Scientist: Let's start with the surface. Which part of the target does this binder cover?

Colleague: A mostly helical face of the bacterial ribosomal protein uL22, with a strand and a loop at its edge. It mixes greasy patches with polar and charged side chains, so a binder has to satisfy both. The binder is a nanobody, and its three CDR loops do most of the touching.

Scientist: Here are the two chains, each numbered straight through from its first residue.

Target, uL22: MQVQAVTKYTGISAQKARLVVDEVRGKRAQDALVQLQFMPQAAAKVVAKTIKSALANATENYGLEAEDMYIAKIVADEAPRRRWRRFGARGRFKPWIRRSSHITVVLEERVAGES

Starting nanobody: QVQLVESGGGLVQAGGSLRLSCAASGRTSGIFAMGWFRQAPGKERESVAAIDWRDGDTHYADSVKGRFTISRDNSKNTVYLQMNSLKPEDTAVYYCAAAGGLSGSYFNYYEYWGQGTQVTVSS

Structure prediction before any mutation:
């Protein structure tokens, strides 16, 4: 059983978000939350929020046990970018003002004795 | 419900050591981590150290790495914070906390809190 959560438009570039995402991929969700608490990167708060939302979905909507949930997939994708081409009277070009990302967490239930 | 009881705080000279204890009682089966937070006057509460309940992995704030050690008693729901090489900037109220709930804001999974114990480090 897999359960998903997405945080869109995090205000953090996909490249920066991936540094945090890669550190927690595959971990038990509860263990990842504790690890993220001590990570200094800004994305750590957003990743933790997304994992917490996925855990809430698992427990509230499907009756799953939070302690059995593992991070099956976690990715940071580039959000659509705003491109401002301001060729005003002076012909100046400034293509980018902000980069952002979407963070997707997929949890799956893993119970003892699944073999 | 989980109840947390801290002990071991006090006054110590810079360079000294203290050991804090926190005993958890009640319905502890849902706890997935325990840790220590601290709050100095006029500052926000900050994370100090935590220990994962299942795997026993430890985590530390950069400001205390190498000086503080978190551990737990395998036979009891008690965690310890050994604080060595104490500095005046370590002066704060130290709170034990347990993570067992997922309600609230995204860093608010520490649902249970002790009353706090004062640690004062004189120069």
């Amino acid at each position: 059983m897999q359960v998903q959560a997405v945080t869109k438009y995090t205000g953090i570039s996909a490249q920066k978000a991936r540094l945090v995402v890669d550190e927690v991929r595959g971990k038990r969700a509860q263990d990842a939350l504790v690890q993220l608490q001590f990570m200094p990167q800004a994305a750590a708060k957003v990743v933790a929020k997304t994992i917490k939302s996925a855990l809430a979905n698992a427990t509230e909507n499907y009756g799953l046990e939070a302690e059995d949930m593992y991070i099956a997939k976690i990715v940071a994708d580039e959000a659509p970018r705003r491109r401002w081409r301001r060729f005003g009277a002076r012909g100046r070009f400034k293509p980018w003002i902000r980069r952002s990302s979407h963070i997707t967490v997929v949890l799956e239930e893993r119970v003892a004795g699944e073999s | 419900q989980v109840q947390l009881v801290e002990s071991g705080g006090g006054l110590v000279q810079a360079g000294g050591s203290l050991r804090l204890s926190c005993a958890a009682s009640g319905r502890t089966s849902g706890i997935f981590a325990m840790g220590w937070f601290r709050q100095a006057p006029g500052k926000e509460r900050e994370s100090v150290a935590a220990i994962d309940w299942r795997d026993g992995d430890t985590h530390y704030a950069d400001s205390v790495k190498g000086r503080f050690t978190i551990s737990r008693d395998n036979s009891k729901n008690t965690v310890y914070l050994q604080m060595n090489s104490l500095k005046p900037e370590d002066t704060a109220v130290y709170y034990c906390a347990a993570a067992g709930g997922l309600s609230g804001s995204y860093f608010n999974y520490y649902e249970y809190w002790g009353q706090g114990t004062q640690v004062t480090v004189s120069s």

Colleague: In the starting model, the binder's Phe32 in CDR1 packs on target Gln30, Leu33 and Val34. In CDR2, Asp52 and Asp55 sit near target Asp31, and Arg54 lies against target Arg28. In CDR3, Tyr109 and Tyr110 reach target Leu33 and Gln37. Structures and binding effects alike are computed here, not measured, so whether any of these designs really binds is unknown.

Scientist: The first round pairs two CDR3 replacements, G104S and F107Y. What do the old residues do?

Colleague: The binder's Gly104 only grazes target Lys52, while Phe107 packs on target Lys45. With both replaced, the modelled interface deteriorates sharply, and the starting design remains the incumbent. The prediction no longer settles on one way of docking, so there are no new contacts to read. Both replacements add a hydroxyl, but nothing shows which one matters.

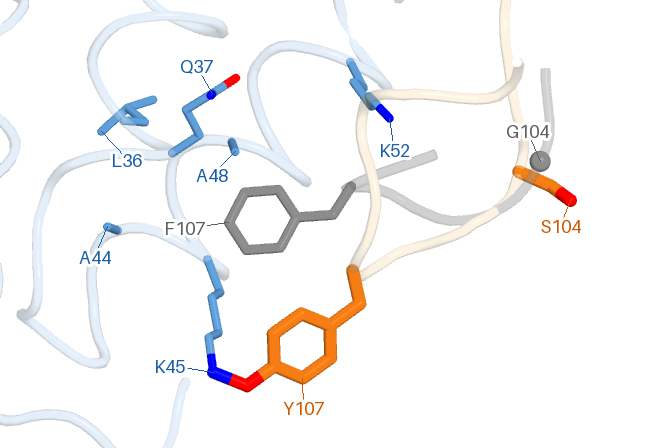
Replacements G104S and F107Y, with the old side chains in gray, the new ones in orange and target residues Leu36, Gln37, Ala44, Lys45, Ala48 and Lys52 in blue. Dashes in these pictures mark polar contacts in a single prediction; only those that persist from model to model count as bonds in the text.

Scientist: Next comes F32Y in CDR1 with L102H in CDR3. Phe32 covers target Gln30, Leu33 and Val34, and the binder's Leu102 packs on target Leu55. How does the pair fare?

Colleague: It is expected to reduce affinity by a large margin, so the incumbent stays. Again no dependable docked arrangement emerges. Both replacements put polar groups where greasy side chains had been, which may be the trouble, but the pair can't be separated.

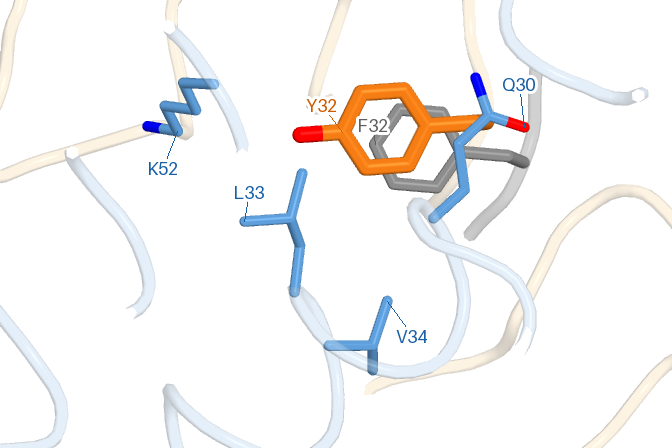
Replacement F32Y, drawn with target residues Gln30, Leu33, Val34 and Lys52.

Scientist: What about F32T alone? It trades the same ring for a small, partly polar side chain.

Colleague: Phe32 still has its three target neighbours, Gln30, Leu33 and Val34, to lose. The modelled interface deteriorates greatly, and the incumbent is kept. The binder's placement becomes uncertain, so Thr32's contacts can't be described. Threonine is probably too small to replace the aromatic surface.

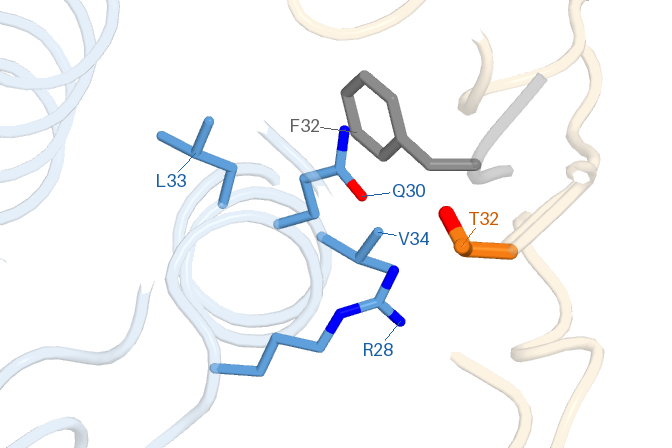
Replacement F32T, drawn with target residues Arg28, Gln30, Leu33 and Val34.

Scientist: And F32L, which stays greasy but gives up the ring at that same patch of Gln30, Leu33 and Val34?

Colleague: A large loss of affinity is expected here too, and the starting design is still the incumbent. The model gives no trustworthy position for Leu32. Since leucine is hydrophobic, greasiness alone doesn't seem to be enough; the broad, flat ring probably counts.

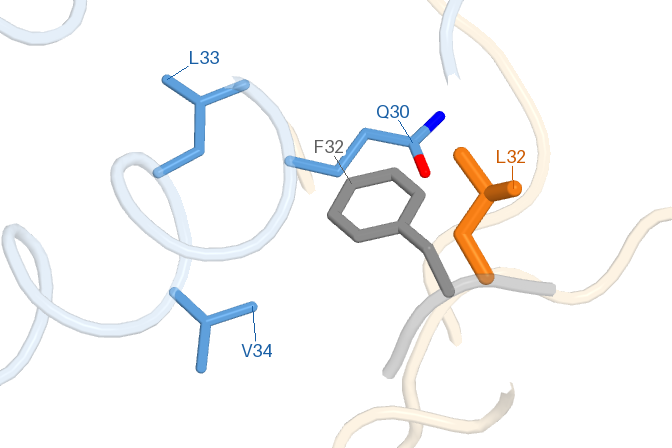
Replacement F32L, drawn with target residues Gln30, Leu33 and Val34.

Scientist: Now CDR2, with D52I and D57S together. What is each aspartate doing?

Colleague: The binder's Asp52 packs on target Val34 but sits close to target Asp31, negative beside negative. Asp57 has no steady contact with the target. This pair improves the modelled interface, so both replacements are carried forward into a new incumbent. Ile52 now packs on target Asp31 and Val34, while Ser57 still touches nothing steadily. Removing a like charge near Asp31 may help, though the pair doesn't prove it.

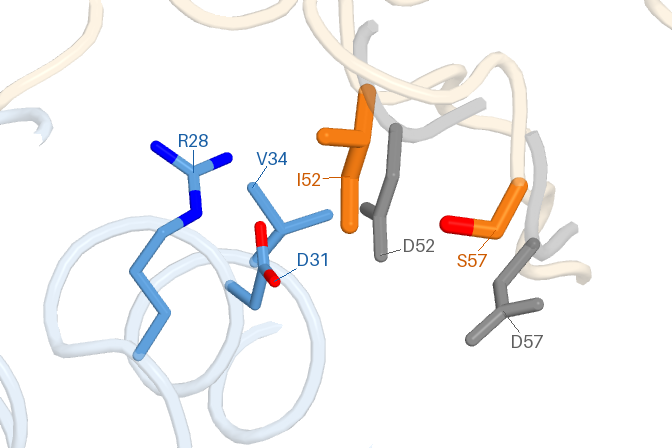
Replacements D52I and D57S, drawn with target residues Arg28, Asp31 and Val34.

Scientist: On that incumbent, the next round joins F32Y to R54E. What is at stake?

Colleague: Phe32 now packs on target Gln30 and Val34. The binder's Arg54 packs on target Arg28 despite their matching charges. The double replacement is expected to reduce affinity, and the incumbent holds. Glu54 does form a salt bridge with target Arg28, but it also comes near target Asp31, another negative charge. Tyr32 keeps Gln30 and loses Val34. Elsewhere, the binder's Tyr106 gains packing on target Ala56, and Asp55 is no longer close to Asp31. The new repulsion may offset the new attraction.

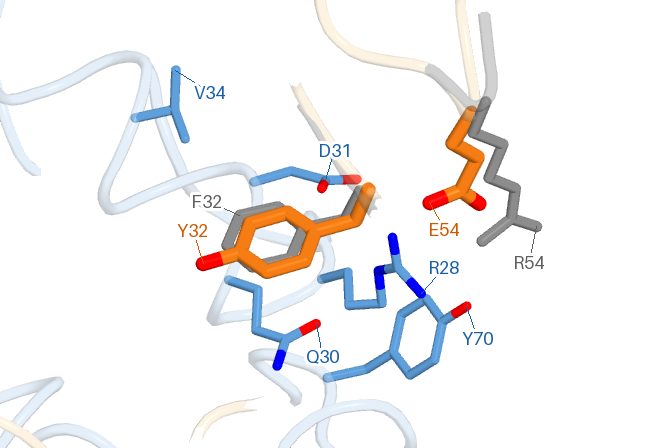
Replacements F32Y and R54E, with the old binder laid onto the new pose and target residues Arg28, Gln30, Asp31, Val34 and Tyr70 drawn.

Scientist: Suppose position 32 becomes fully polar, with F32N alone. Phe32 has target Gln30 and Val34 to hold.

Colleague: The modelled interface deteriorates, and Phe32 stays in the incumbent. Asn32 packs on Gln30 only. The whole pose shifts, and the binder's Ser47, a framework residue, loses its hydrogen bond to target Gln37. A small polar side chain probably can't cover Val34 as the ring does.

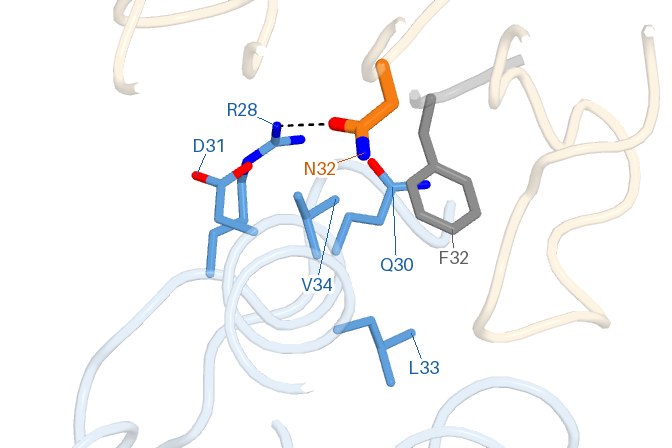
Replacement F32N, drawn with target residues Arg28, Gln30, Asp31, Leu33 and Val34.

Scientist: The next round combines F32T with Y109S in CDR3. The binder's Tyr109 packs on target Leu33, and Phe32 is as before, on Gln30 and Val34. What is the result?

Colleague: A much weaker interface is predicted, and neither replacement is kept. Thr32 makes only glancing contact with target Arg28, Gln30 and Asp31, and Ser109 has no steady contact at all. Two aromatic rings give way to two small side chains, so lost packing is the likely reason, without saying how much each one contributes.

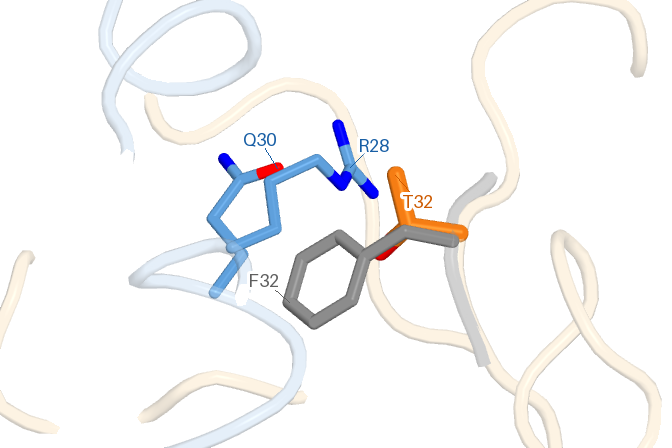
Replacement F32T, with the old binder laid onto the new pose and target residues Arg28 and Gln30 drawn.

Scientist: Then consider adding bulk: R54W in CDR2 with Y106W in CDR3.

Colleague: Arg54 packs on target Arg28, and the binder's Tyr106 only brushes target Lys52. Despite the extra bulk, this pair is expected to reduce affinity, so the incumbent is unchanged. Trp54 still packs on Arg28, and Trp106 gains packing on target Gln37, Lys45 and Ala48. The contacts alone don't explain the loss; giving up the positive charge at 54 is one possible cause.

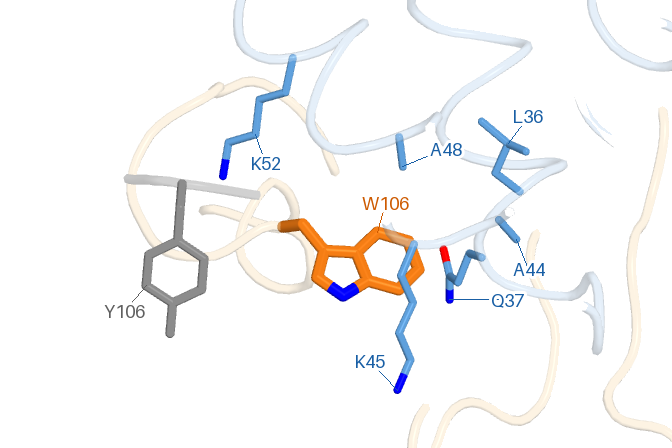
Replacement Y106W, with the old binder laid onto the new pose and target residues Leu36, Gln37, Ala44, Lys45, Ala48 and Lys52 drawn.

Scientist: What if the aspartate returns at 52, as I52D, alongside F107D in CDR3?

Colleague: Ile52 packs on target Asp31 and Val34, and Phe107 in this incumbent merely grazes target Lys52. The modelled interface is essentially unchanged, so the incumbent stays. Asp52 is back beside Asp31 with its like charge and still packs on Val34, while Asp107 packs on target Lys45. An acidic residue near that lysine might compensate for a loss at 52, or Ile52 may matter less than it first appears. This round can't decide.

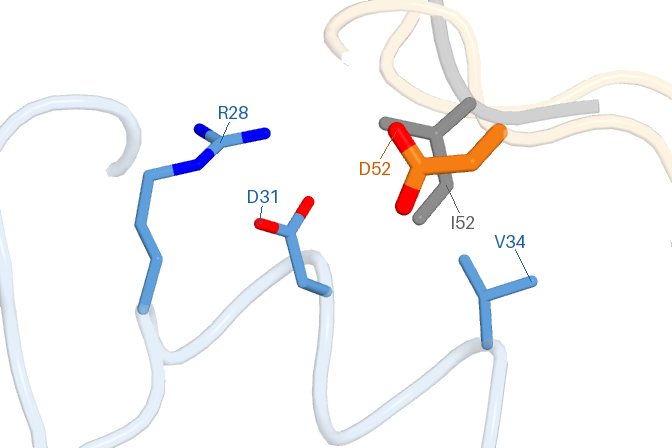
Replacement I52D, drawn with target residues Arg28, Asp31 and Val34.

Scientist: A positive charge at 52 could answer target Asp31 directly. How does I52R do, paired with R54Y?

Colleague: The incumbent's Ile52 packs on target Asp31 and Val34, and Arg54 on target Arg28. With both replaced, the modelled interface deteriorates, and the incumbent survives. Arg52 does make the salt bridge with Asp31 and keeps both packing contacts, and Tyr54 still packs on Arg28. So the contact list looks healthy and doesn't account for the drop. Losing the charge at 54 may contribute.

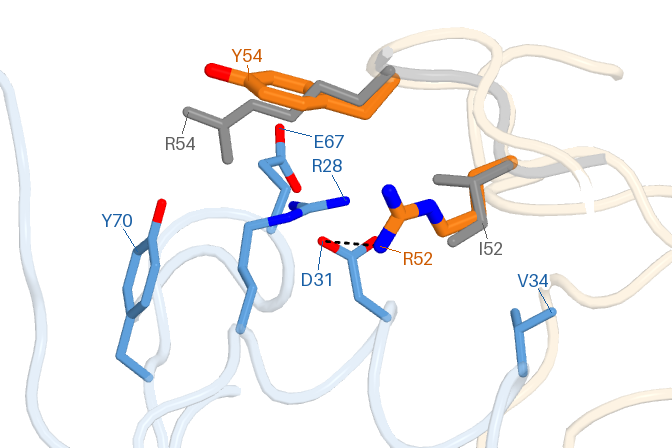
Replacements I52R and R54Y, drawn with target residues Arg28, Asp31, Val34, Glu67 and Tyr70.

Scientist: Let's go to the end of CDR3, with Y110W on its own. The binder's Tyr110 packs on target Gln37 and hydrogen-bonds to it.

Colleague: This single replacement is expected to enhance affinity, and Trp110 joins Ile52 and Ser57 in the new incumbent. Trp110 keeps both the packing and the hydrogen bond with Gln37 and adds packing on target Val34. Around it, the binder's Phe37 packs on Gln37, Leu102 packs on target Gln30, and Tyr109 gains a hydrogen bond to Gln37. The larger aromatic surface is the likely benefit.

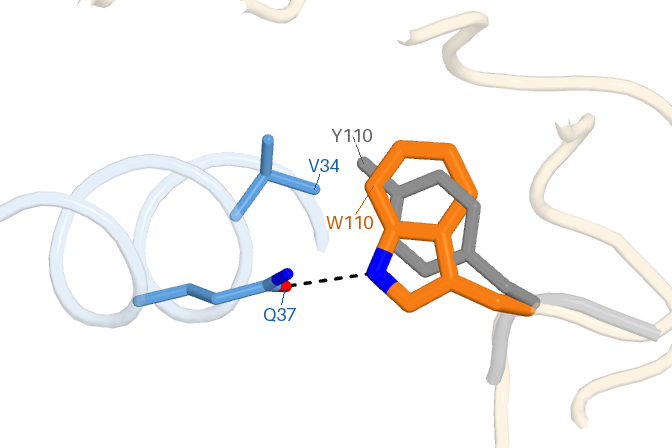
Replacement Y110W, with the old binder laid onto the new pose and target residues Val34 and Gln37 drawn.

Scientist: And G100Q, also in CDR3, where the glycine has no steady contact with the target?

Colleague: Affinity is predicted to stay about where it was, so the incumbent is retained. Gln100 doesn't reach the target steadily either, although the binder's Leu102 loses its packing on target Gln30. A side chain that stays out of the interface would be expected to have little effect.

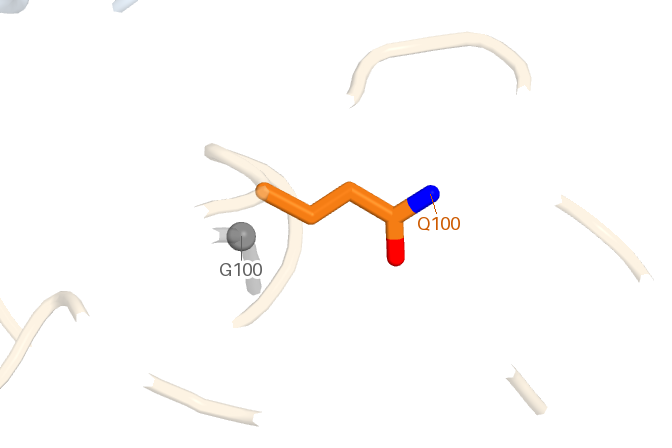
Replacement G100Q, with no target residue close enough to be drawn.

Scientist: R54H tests position 54 by itself. Can histidine do arginine's job?

Colleague: Arg54 packs on target Arg28, like charges side by side. With histidine there, the modelled interface deteriorates, and Arg54 stays. His54 packs on Arg28 and even gains a hydrogen bond to it, so the local contacts don't show the cost. Histidine is shorter and usually carries less positive charge, which may matter with target Asp31 nearby.

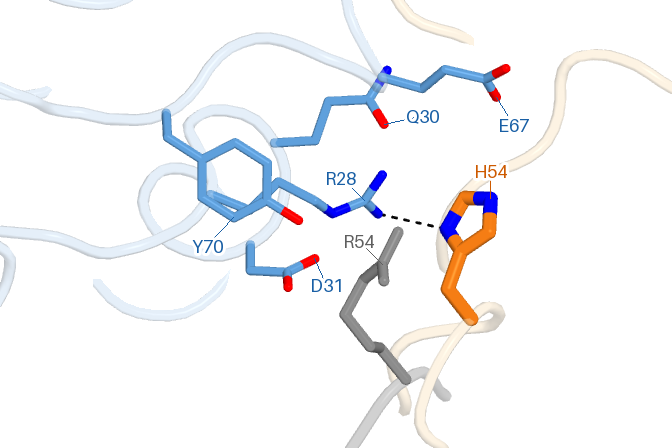
Replacement R54H, drawn with target residues Arg28, Gln30, Asp31, Glu67 and Tyr70.

Scientist: The following round puts G100Q together with G104Y. What do the two glycines offer now?

Colleague: Gly100 has no steady contact, and Gly104 just grazes target Thr59. Together the replacements improve the modelled interface, and both enter the incumbent. Tyr104 packs on target Leu33, Lys52, Leu55 and Ala66 and hydrogen-bonds to Gln30. Gln100 remains out of reach, and Leu102 again gives up Gln30. Because G100Q alone changed almost nothing on the same incumbent, the gain probably comes mainly from the large aromatic side chain at 104.

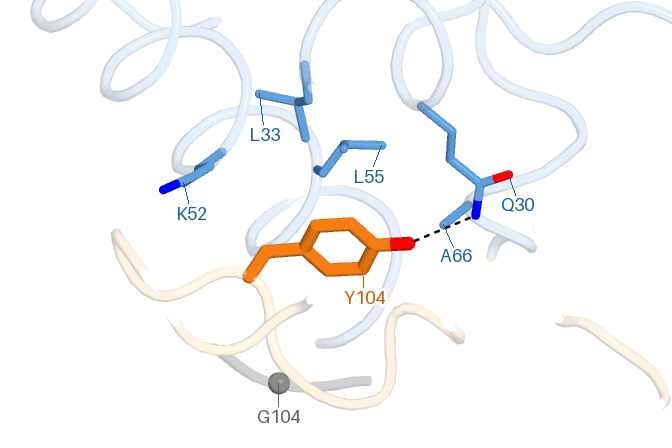
Replacement G104Y, with the old binder laid onto the new pose and target residues Gln30, Leu33, Lys52, Leu55 and Ala66 drawn.

Scientist: With that in place, what happens on going back with W110Y, combined with S105G?

Colleague: Trp110 packs on and hydrogen-bonds to target Gln37, while the binder's Ser105 scarcely meets target Lys52. The pair is expected to reduce affinity, so the incumbent keeps Ser105 and Trp110. Tyr110 retains both kinds of contact with Gln37, and Gly105 only skims target Ala56. The listed contacts hardly differ. A smaller ring at 110 is a plausible cause, but S105G may share the blame.

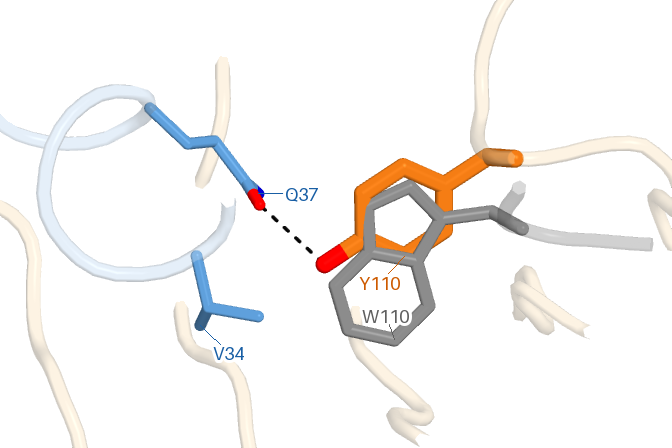
Replacement W110Y, drawn with target residues Val34 and Gln37.

Scientist: And F32L with W110Q, which removes an aromatic ring from each end of the interface?

Colleague: Phe32 packs on target Gln30 and Val34, and Trp110 holds Gln37 by packing and a hydrogen bond. Replacing both makes the modelled interface deteriorate severely, and the incumbent stands. No reliable docked position remains from which to read contacts. Losing two aromatic surfaces is the likely problem, though their shares can't be separated.

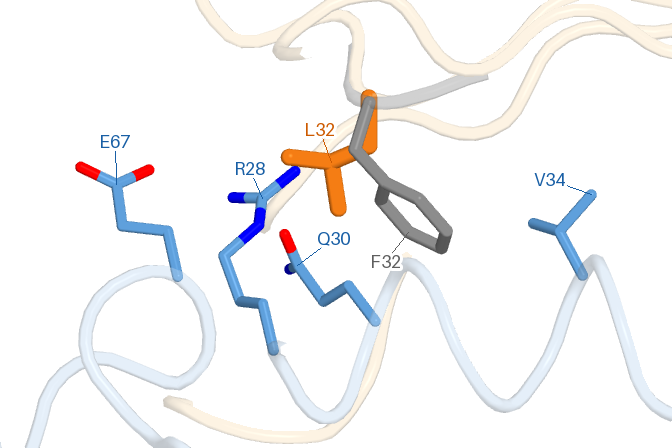
Replacement F32L, with the variant laid onto the earlier design's pose and target residues Arg28, Gln30, Val34 and Glu67 drawn.

Scientist: Which design is best overall, then?

Colleague: The incumbent from the round with G100Q and G104Y. It carries D52I, D57S, G100Q, G104Y and Y110W, and its modelled interface is far better than the starting one.

Final nanobody: QVQLVESGGGLVQAGGSLRLSCAASGRTSGIFAMGWFRQAPGKERESVAAIIWRDGSTHYADSVKGRFTISRDNSKNTVYLQMNSLKPEDTAVYYCAAAQGLSYSYFNYWEYWGQGTQVTVSS

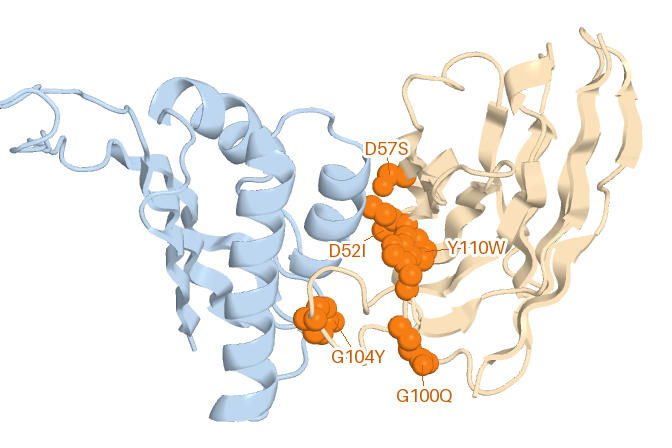
The whole final complex, with the target in pale blue, the binder in pale orange and the side chains that differ from the start as orange spheres.

Scientist: What does this target want from a binder?

Colleague: The predictions favor aromatic side chains at three binder positions. At 32, phenylalanine covers target Gln30 and Val34; threonine, leucine and asparagine each lose when tried alone, and tyrosine loses in both of its pairings. At 104, tyrosine fills the space around target Leu33, Lys52, Leu55 and Ala66. At 110, tryptophan on target Gln37 does better than tyrosine in the one clean comparison.

Scientist: And the charged part?

Colleague: Keep arginine at 54. Histidine alone is worse, and glutamate, tryptophan and tyrosine all sit in losing pairs. In the final model Arg54 also forms a salt bridge with target Asp31, which may be part of its value. At 52, isoleucine is a reasonable choice beside Asp31 and Val34, but its advantage is unproven: it arrived with D57S, and bringing aspartate back alongside F107D made no real difference.

Scientist: What should a designer avoid?

Colleague: Avoid small or non-aromatic side chains at 32, and don't give up the arginine at 54 for a single attractive contact. Tyr109 is best kept too, since it reaches Leu33 and Gln37, though its only replacement was tested together with F32T. Position 100 tolerates glutamine but offers no grip. Above all, a longer contact list isn't enough: several replacements here gain a salt bridge, a hydrogen bond or new packing and are still predicted to bind less well.